# Mutations in a minibinder designed against a Thermoprotei transcription elongation factor

Target sequence: MGRRKKRKKVVPKVVKRLPKIFLCPNCGRQSLSIAMTPIEGSDYSEAVARCGECGLCIKVVVPKLYQPVDAYGKVIDIFESFEGDIEEAISRNECIGGGANTNEPGESGEVPP

Starting sequence of the 63-residue binder: DRRRIIRIYIRYIRLLLRYLRQKDPRKARQVLDEFEEFLNENDLEEFYDIYEYLKERYRRLVS

The site on this transcription elongation factor combined a nonpolar patch (F22, L23, P25, V69, Y72 and I76) with acidic residues (D70, D77 and E80). The binder faced it with its first and third helices. All structures and binding effects described here were computed, and no binder was made or tested. Mutations always refer to the binder, and each variant was made from and compared with the best design so far, called the working design.

## 1. I10G

I10G was predicted to bind more weakly than the starting design. In helix 1, I10 had rested against target L23, P25 and I76, whereas glycine only grazed I76. The binder shifted and its I6 reached target P25, but this apparently did not make up for the missing side chain.

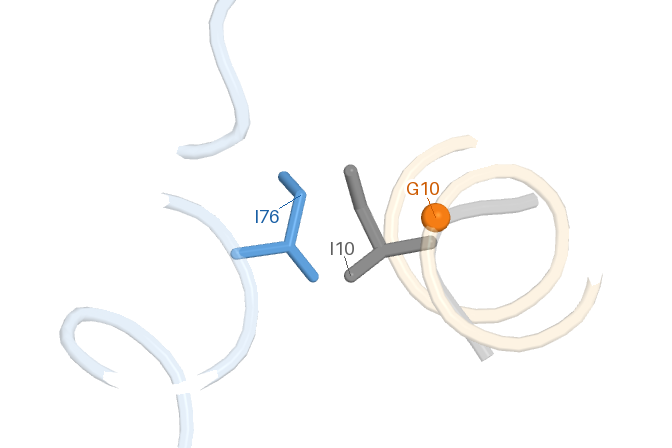
I10G near target I76, with the old binder overlaid on the new pose (old side chain gray, new orange, target residues blue). Dashes in these pictures mark polar contacts in a single prediction; the text follows the consensus of the predictions, so the two can differ.

## 2. L20I and F47M

With L20I and F47M, predicted affinity was lower. Position 20 in helix 1 had no lasting target contact in either form. In helix 3, F47 had covered target L23 and Q30, while methionine kept only L23 in a shifted pose. Losing the broad ring may have mattered, although neither mutation was isolated.

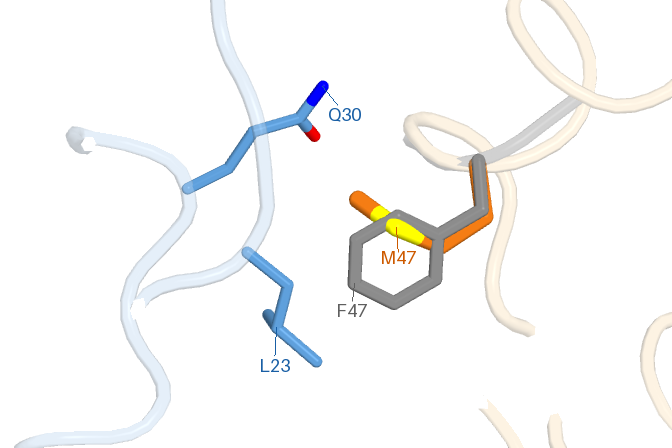
F47M beside target L23 and Q30, with the old binder overlaid on the new pose.

## 3. I10M and I13V

I10M with I13V scored about level with the starting design, which was retained. M10 added target Y72 to isoleucine's contacts, while the shorter V13 kept Y72 but lost I76. The binder moved, and its R14 formed a salt bridge with target E80. Gains and losses may have cancelled.

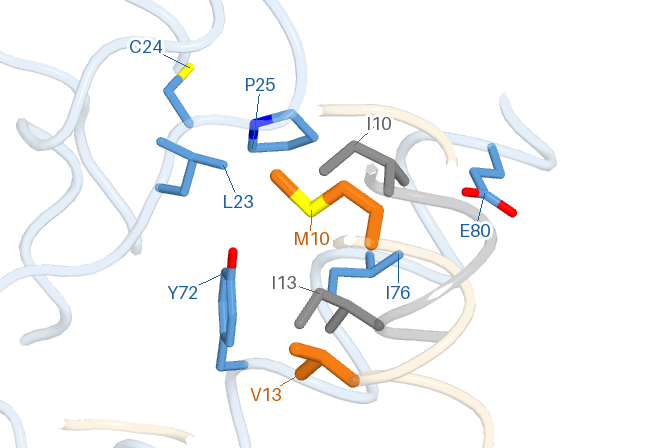
I10M and I13V with target L23, C24, P25, Y72, I76 and E80.

## 4. L39I

L39I outperformed the starting design in silico and became the working design. Neither side chain at this helix 2 position had a steady target contact, so the effect was presumably indirect. In the altered pose, binder R14 lay against target E80, binder Y48 and E52 met target V11, and binder I50 left target V69.

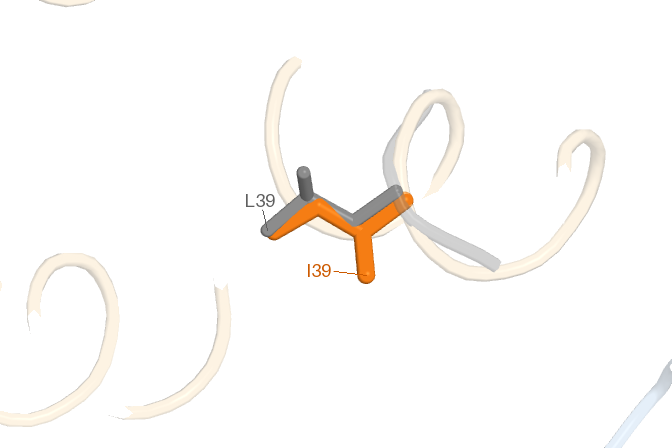
L39I, with the old binder overlaid on the new pose and no target residue close enough to draw.

## 5. Y9H

Y9H was far less likely to bind, by the model. Y9 in helix 1 had leaned on target L23. Histidine is smaller and more polar, but the complex could not be modelled reliably, leaving the cause uncertain.

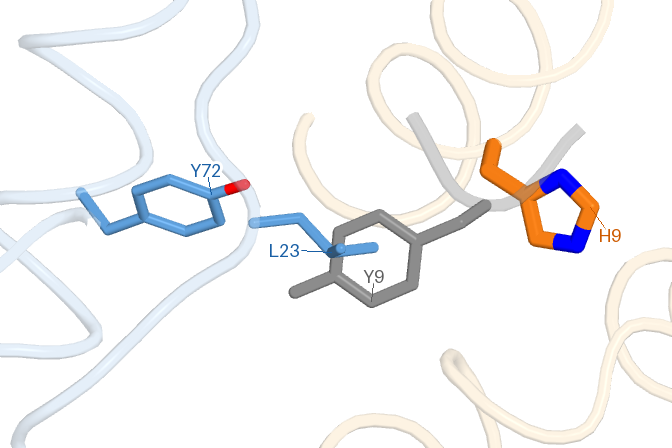
Y9H with target L23 and Y72.

## 6. R14K and D49L

R14K with D49L was predicted to bind more tightly, and both were carried forward. R14 had touched target I76 and E80 and formed a salt bridge with D77. Lysine stayed against I76 and bridged to both D77 and E80, a plausible gain from placing a positive charge between neighbouring acids.

In helix 3, D49L gave up a salt bridge to target R17. The contacts with target V11 also disappeared, as did that between binder I13 and target I76. Neither mutation could be credited alone.

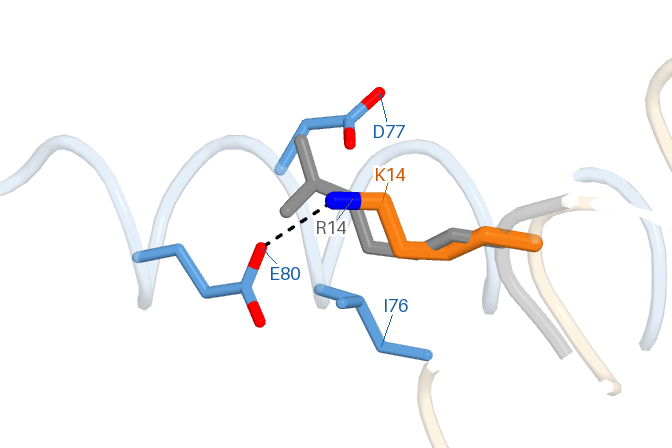
R14K with target I76, D77 and E80.

## 7. S63Q

S63Q left predicted affinity essentially unchanged and was not kept. Neither polar residue engaged the target from the binder's C-terminal loop.

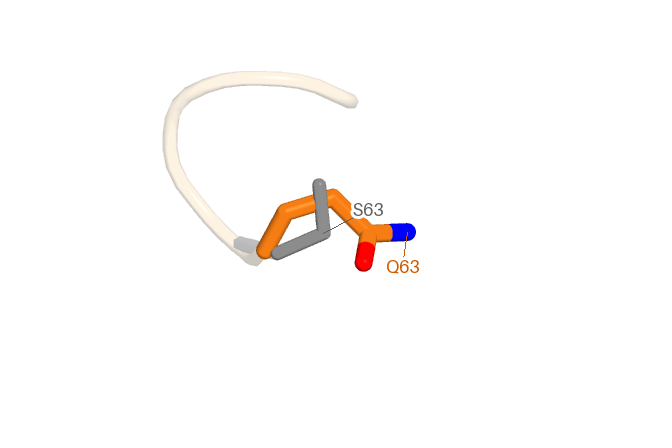
S63Q, with no target residue close enough to draw.

## 8. I13V, E36R and E46D

Together, I13V, E36R and E46D scored far below the working design. V13 still met target Y72, and position 36 in helix 2 stayed clear of the target. In helix 3, E46 had lain against target Q30, which the shorter aspartate hardly reached. That was the clearest local loss, though the other mutations may have contributed.

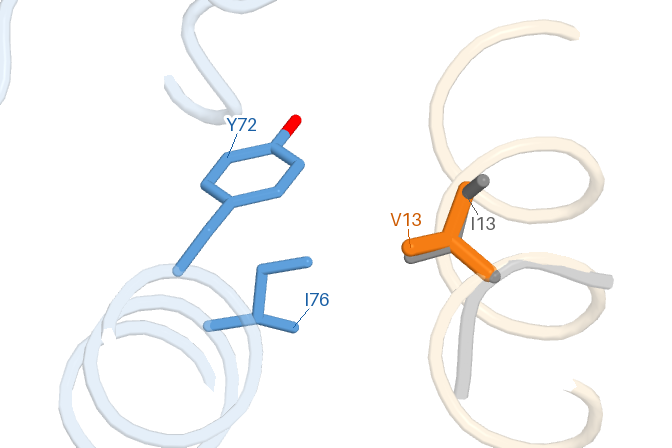
I13V with target Y72 and I76.

## 9. I50T

Predicted affinity was much lower with I50T. In the working design, I50 of helix 3 nestled among target F22, V69 and Y72. The smaller, polar threonine only brushed target P19 and F22. Binder Y9 also lost its packing and hydrogen bond with target Y72, suggesting that I50 supported neighbouring contacts.

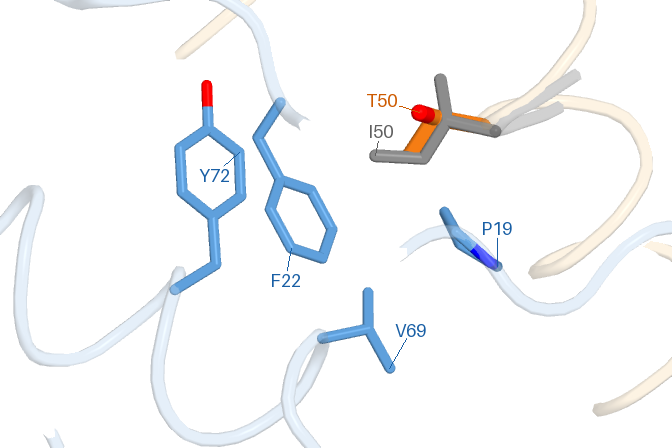
I50T with target P19, F22, V69 and Y72.

## 10. I50V

I50V underperformed by a wide margin in silico. Valine retained target F22 but not V69 or Y72, and binder Y9 again parted from target Y72. Because valine is nonpolar, threonine's hydroxyl could not explain both results. The position seemed to need isoleucine's extra reach.

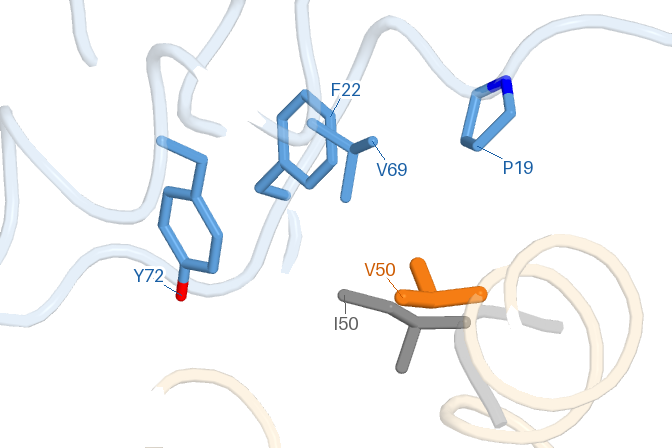
I50V with target P19, F22, V69 and Y72.

## 11. I13S, K14W and R21E

The helix 1 mutations I13S, K14W and R21E made binding far less likely, by the model. No dependable pose emerged. Serine removed nonpolar bulk beside target Y72, tryptophan removed the charge paired with target D77 and E80, and glutamate replaced an arginine that had skimmed target Y66. Their effects could not be separated.

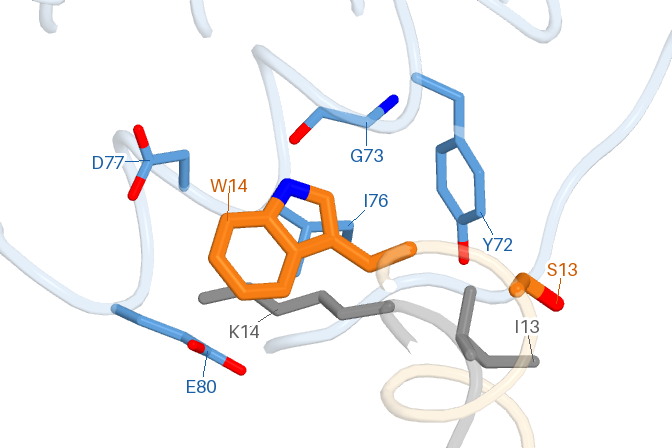
K14W and I13S with target Y72, G73, I76, D77 and E80.

## 12. I6L, E52W and R57A

I6L, E52W and R57A gave much lower predicted affinity. I6 in helix 1 had spanned target L23 and G28, but leucine met only G28. In helix 3, alanine abolished R57's salt bridge to target D70, and position 52 remained out of contact. The binder shifted and its I50 lost target Y72, so both packing and charge pairing may have suffered.

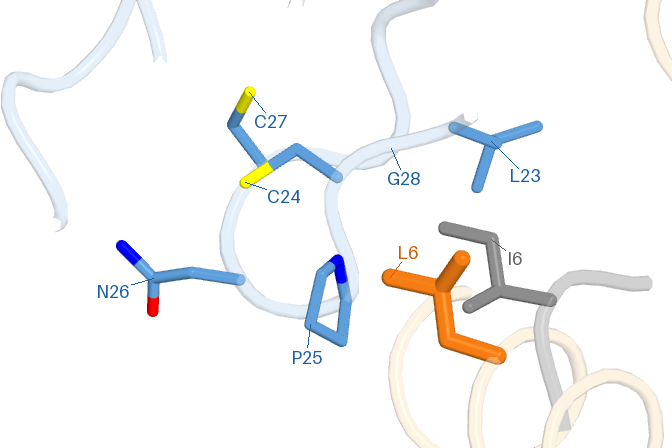
I6L with target L23, C24, P25, N26, C27 and G28.

## 13. L49Y, I50P and Y53W

The variant with L49Y, I50P and Y53W scored far below the working design and could not be placed with confidence. L49 had made no steady contact, whereas Y53 had covered target L18, P19 and V69. Proline shortened position 50 and lacks the backbone NH that a helix needs, making it a likely but unproven cause.

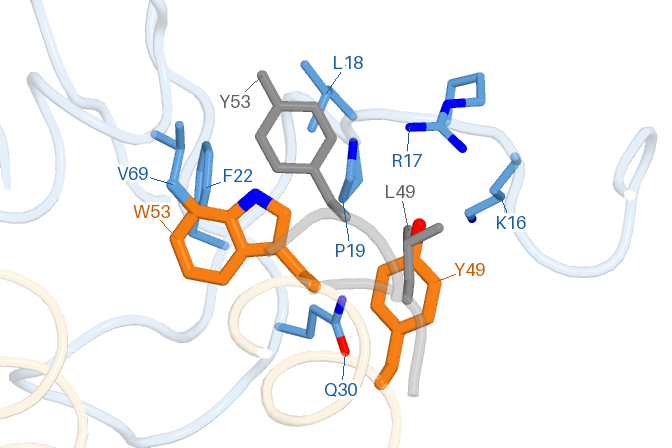
Y53W and L49Y with target K16, R17, L18, P19, F22, Q30 and V69.

## 14. I13V, K14R and Y53M

I13V, K14R and Y53M were together predicted to bind more weakly. In a displaced pose, V13 touched target I76 as well as Y72. However, R14 kept the salt bridge to target D77 without that to E80, and M53 held target P19 without L18 or V69. Binder R21 also approached the like-charged target K74. Any of these last changes could have contributed.

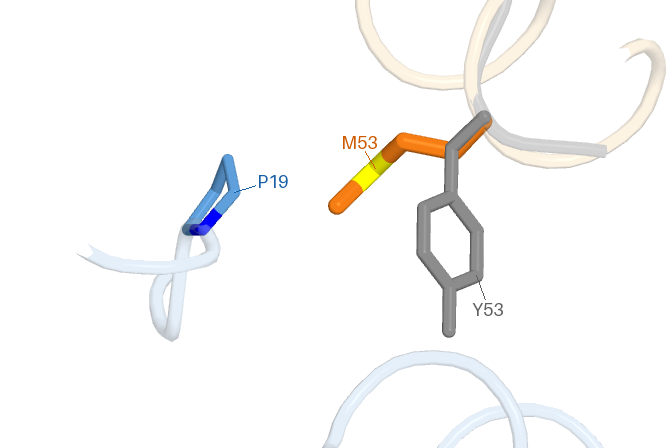
Y53M near target P19, with the old binder overlaid on the new pose.

## 15. K14H

K14H was predicted to bind much more weakly. Histidine touched and hydrogen-bonded to target D77, but lysine's salt bridges and its contact with target I76 were gone. Binder Y9 also lost its hydrogen bond to target Y72. A short, mostly neutral side chain appeared poorly suited to this acidic patch.

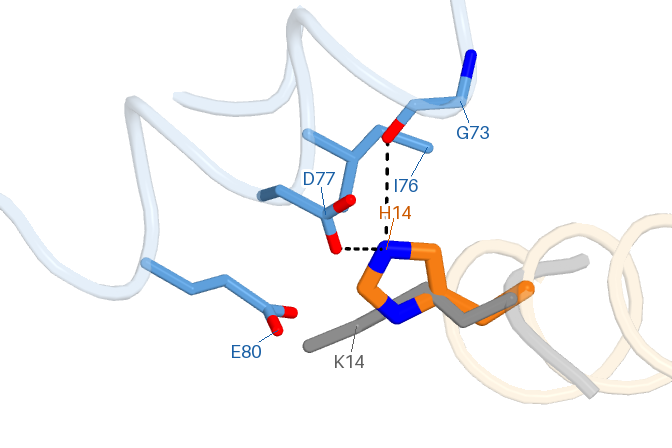
K14H with target G73, I76, D77 and E80.

## 16. Y9H and E46D

Y9H with E46D greatly underperformed in silico. Y9 had contacted target L23 and Y72, hydrogen-bonding to the latter, and E46 had met target Q30. Without a credible pose, the fate of these contacts was unknown.

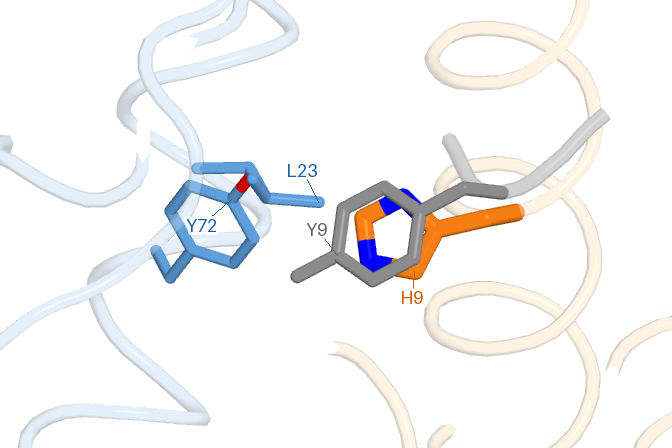
Y9H with target L23 and Y72.

## 17. Y9H and R60Q

Combining Y9H with R60Q made binding far less likely, by the model, and the pose was again unresolved. R60 in helix 3 had no persistent target contact, so suspicion fell on replacing the tyrosine beside target L23 and Y72.

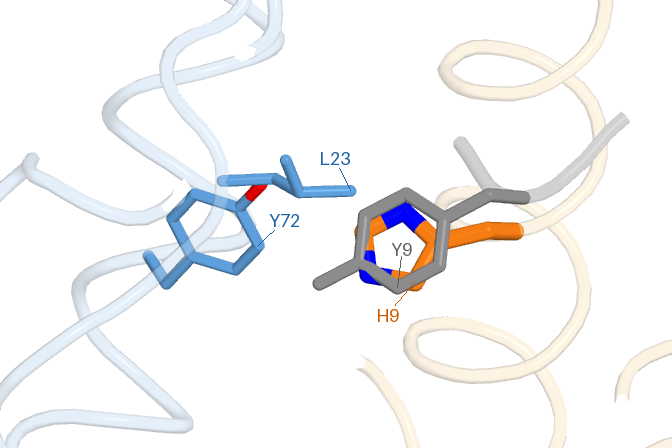
Y9H beside target L23 and Y72.

## 18. Y9H, I10M and Y53M

Predicted affinity was higher with Y9H, I10M and Y53M, and all three entered the working design. The binder settled differently, with H9 against target L23 and Y72, though without tyrosine's hydrogen bond. Whereas I10 had by then touched only target I76, M10 extended across L23, P25 and I76. Binder I13 regained target I76, and M53 kept target V69 while losing L18 and P19.

Flexible methionine at position 10 may have supplied packing that made H9 acceptable. No variant isolated this, however, and each mutation had already appeared without an overall gain.

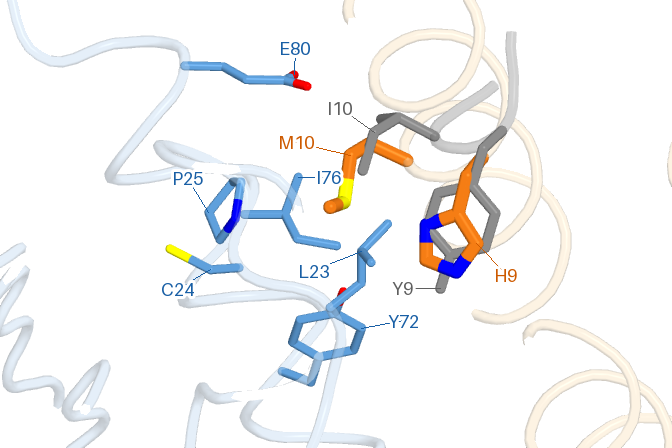
I10M and Y9H with target L23, C24, P25, Y72, I76 and E80.

## 19. E46D

E46D alone scored far below the working design. E46 had made a backbone hydrogen bond with target Q30, whereas D46 scarcely met that residue, and binder I50 regaining target V69 did not compensate. As in variant 8, shortening the side chain seemed to loosen this edge of the interface.

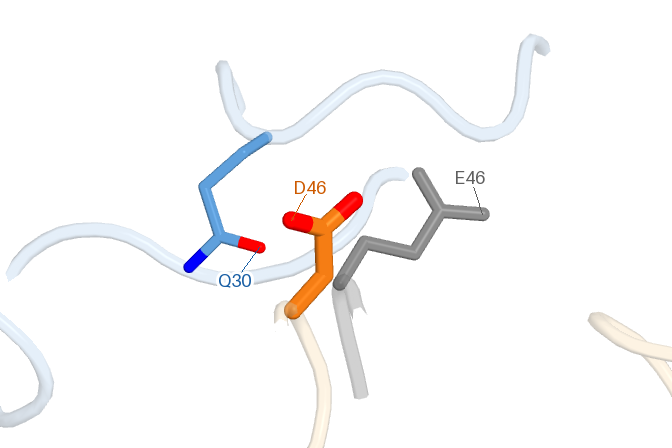
E46D with target Q30.

## The final design and the preferences of the target

The best design was variant 18, carrying Y9H, I10M, R14K, L39I, D49L and Y53M. It scored far above the starting design in silico, and its interface was modelled with confidence.

Final sequence: DRRRIIRIHMRYIKLLLRYLRQKDPRKARQVLDEFEEFINENDLEEFYLIYEMLKERYRRLVS

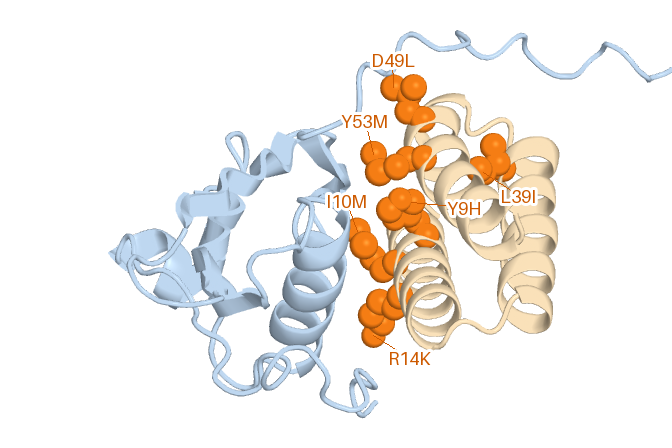
The final complex, with the target pale blue, the binder pale orange and the side chains that differ from the start as orange spheres.

The predictions favored nonpolar coverage of target F22, L23, P25, V69, Y72 and I76, supplied by binder I6, M10, I13, F47, I50 and M53 together with the ring of H9. Position 10 needed a substantial side chain, and position 50 preferred isoleucine to the smaller residues tried. Tyrosine was the safer choice at position 9, since histidine was favored only alongside M10 and M53.

Around this core, the predictions favored binder K14 facing target D77 and E80, and binder E46 beside target Q30. The final design also paired its R57 with target D70 and hydrogen-bonded its R2 to the backbone of target G28, though neither was varied alone. Away from the interface, I39 was preferred to leucine. The changes to avoid, by the model, were glycine at position 10, a smaller residue or proline at 50, loss of the positive charge at 14, and aspartate at 46.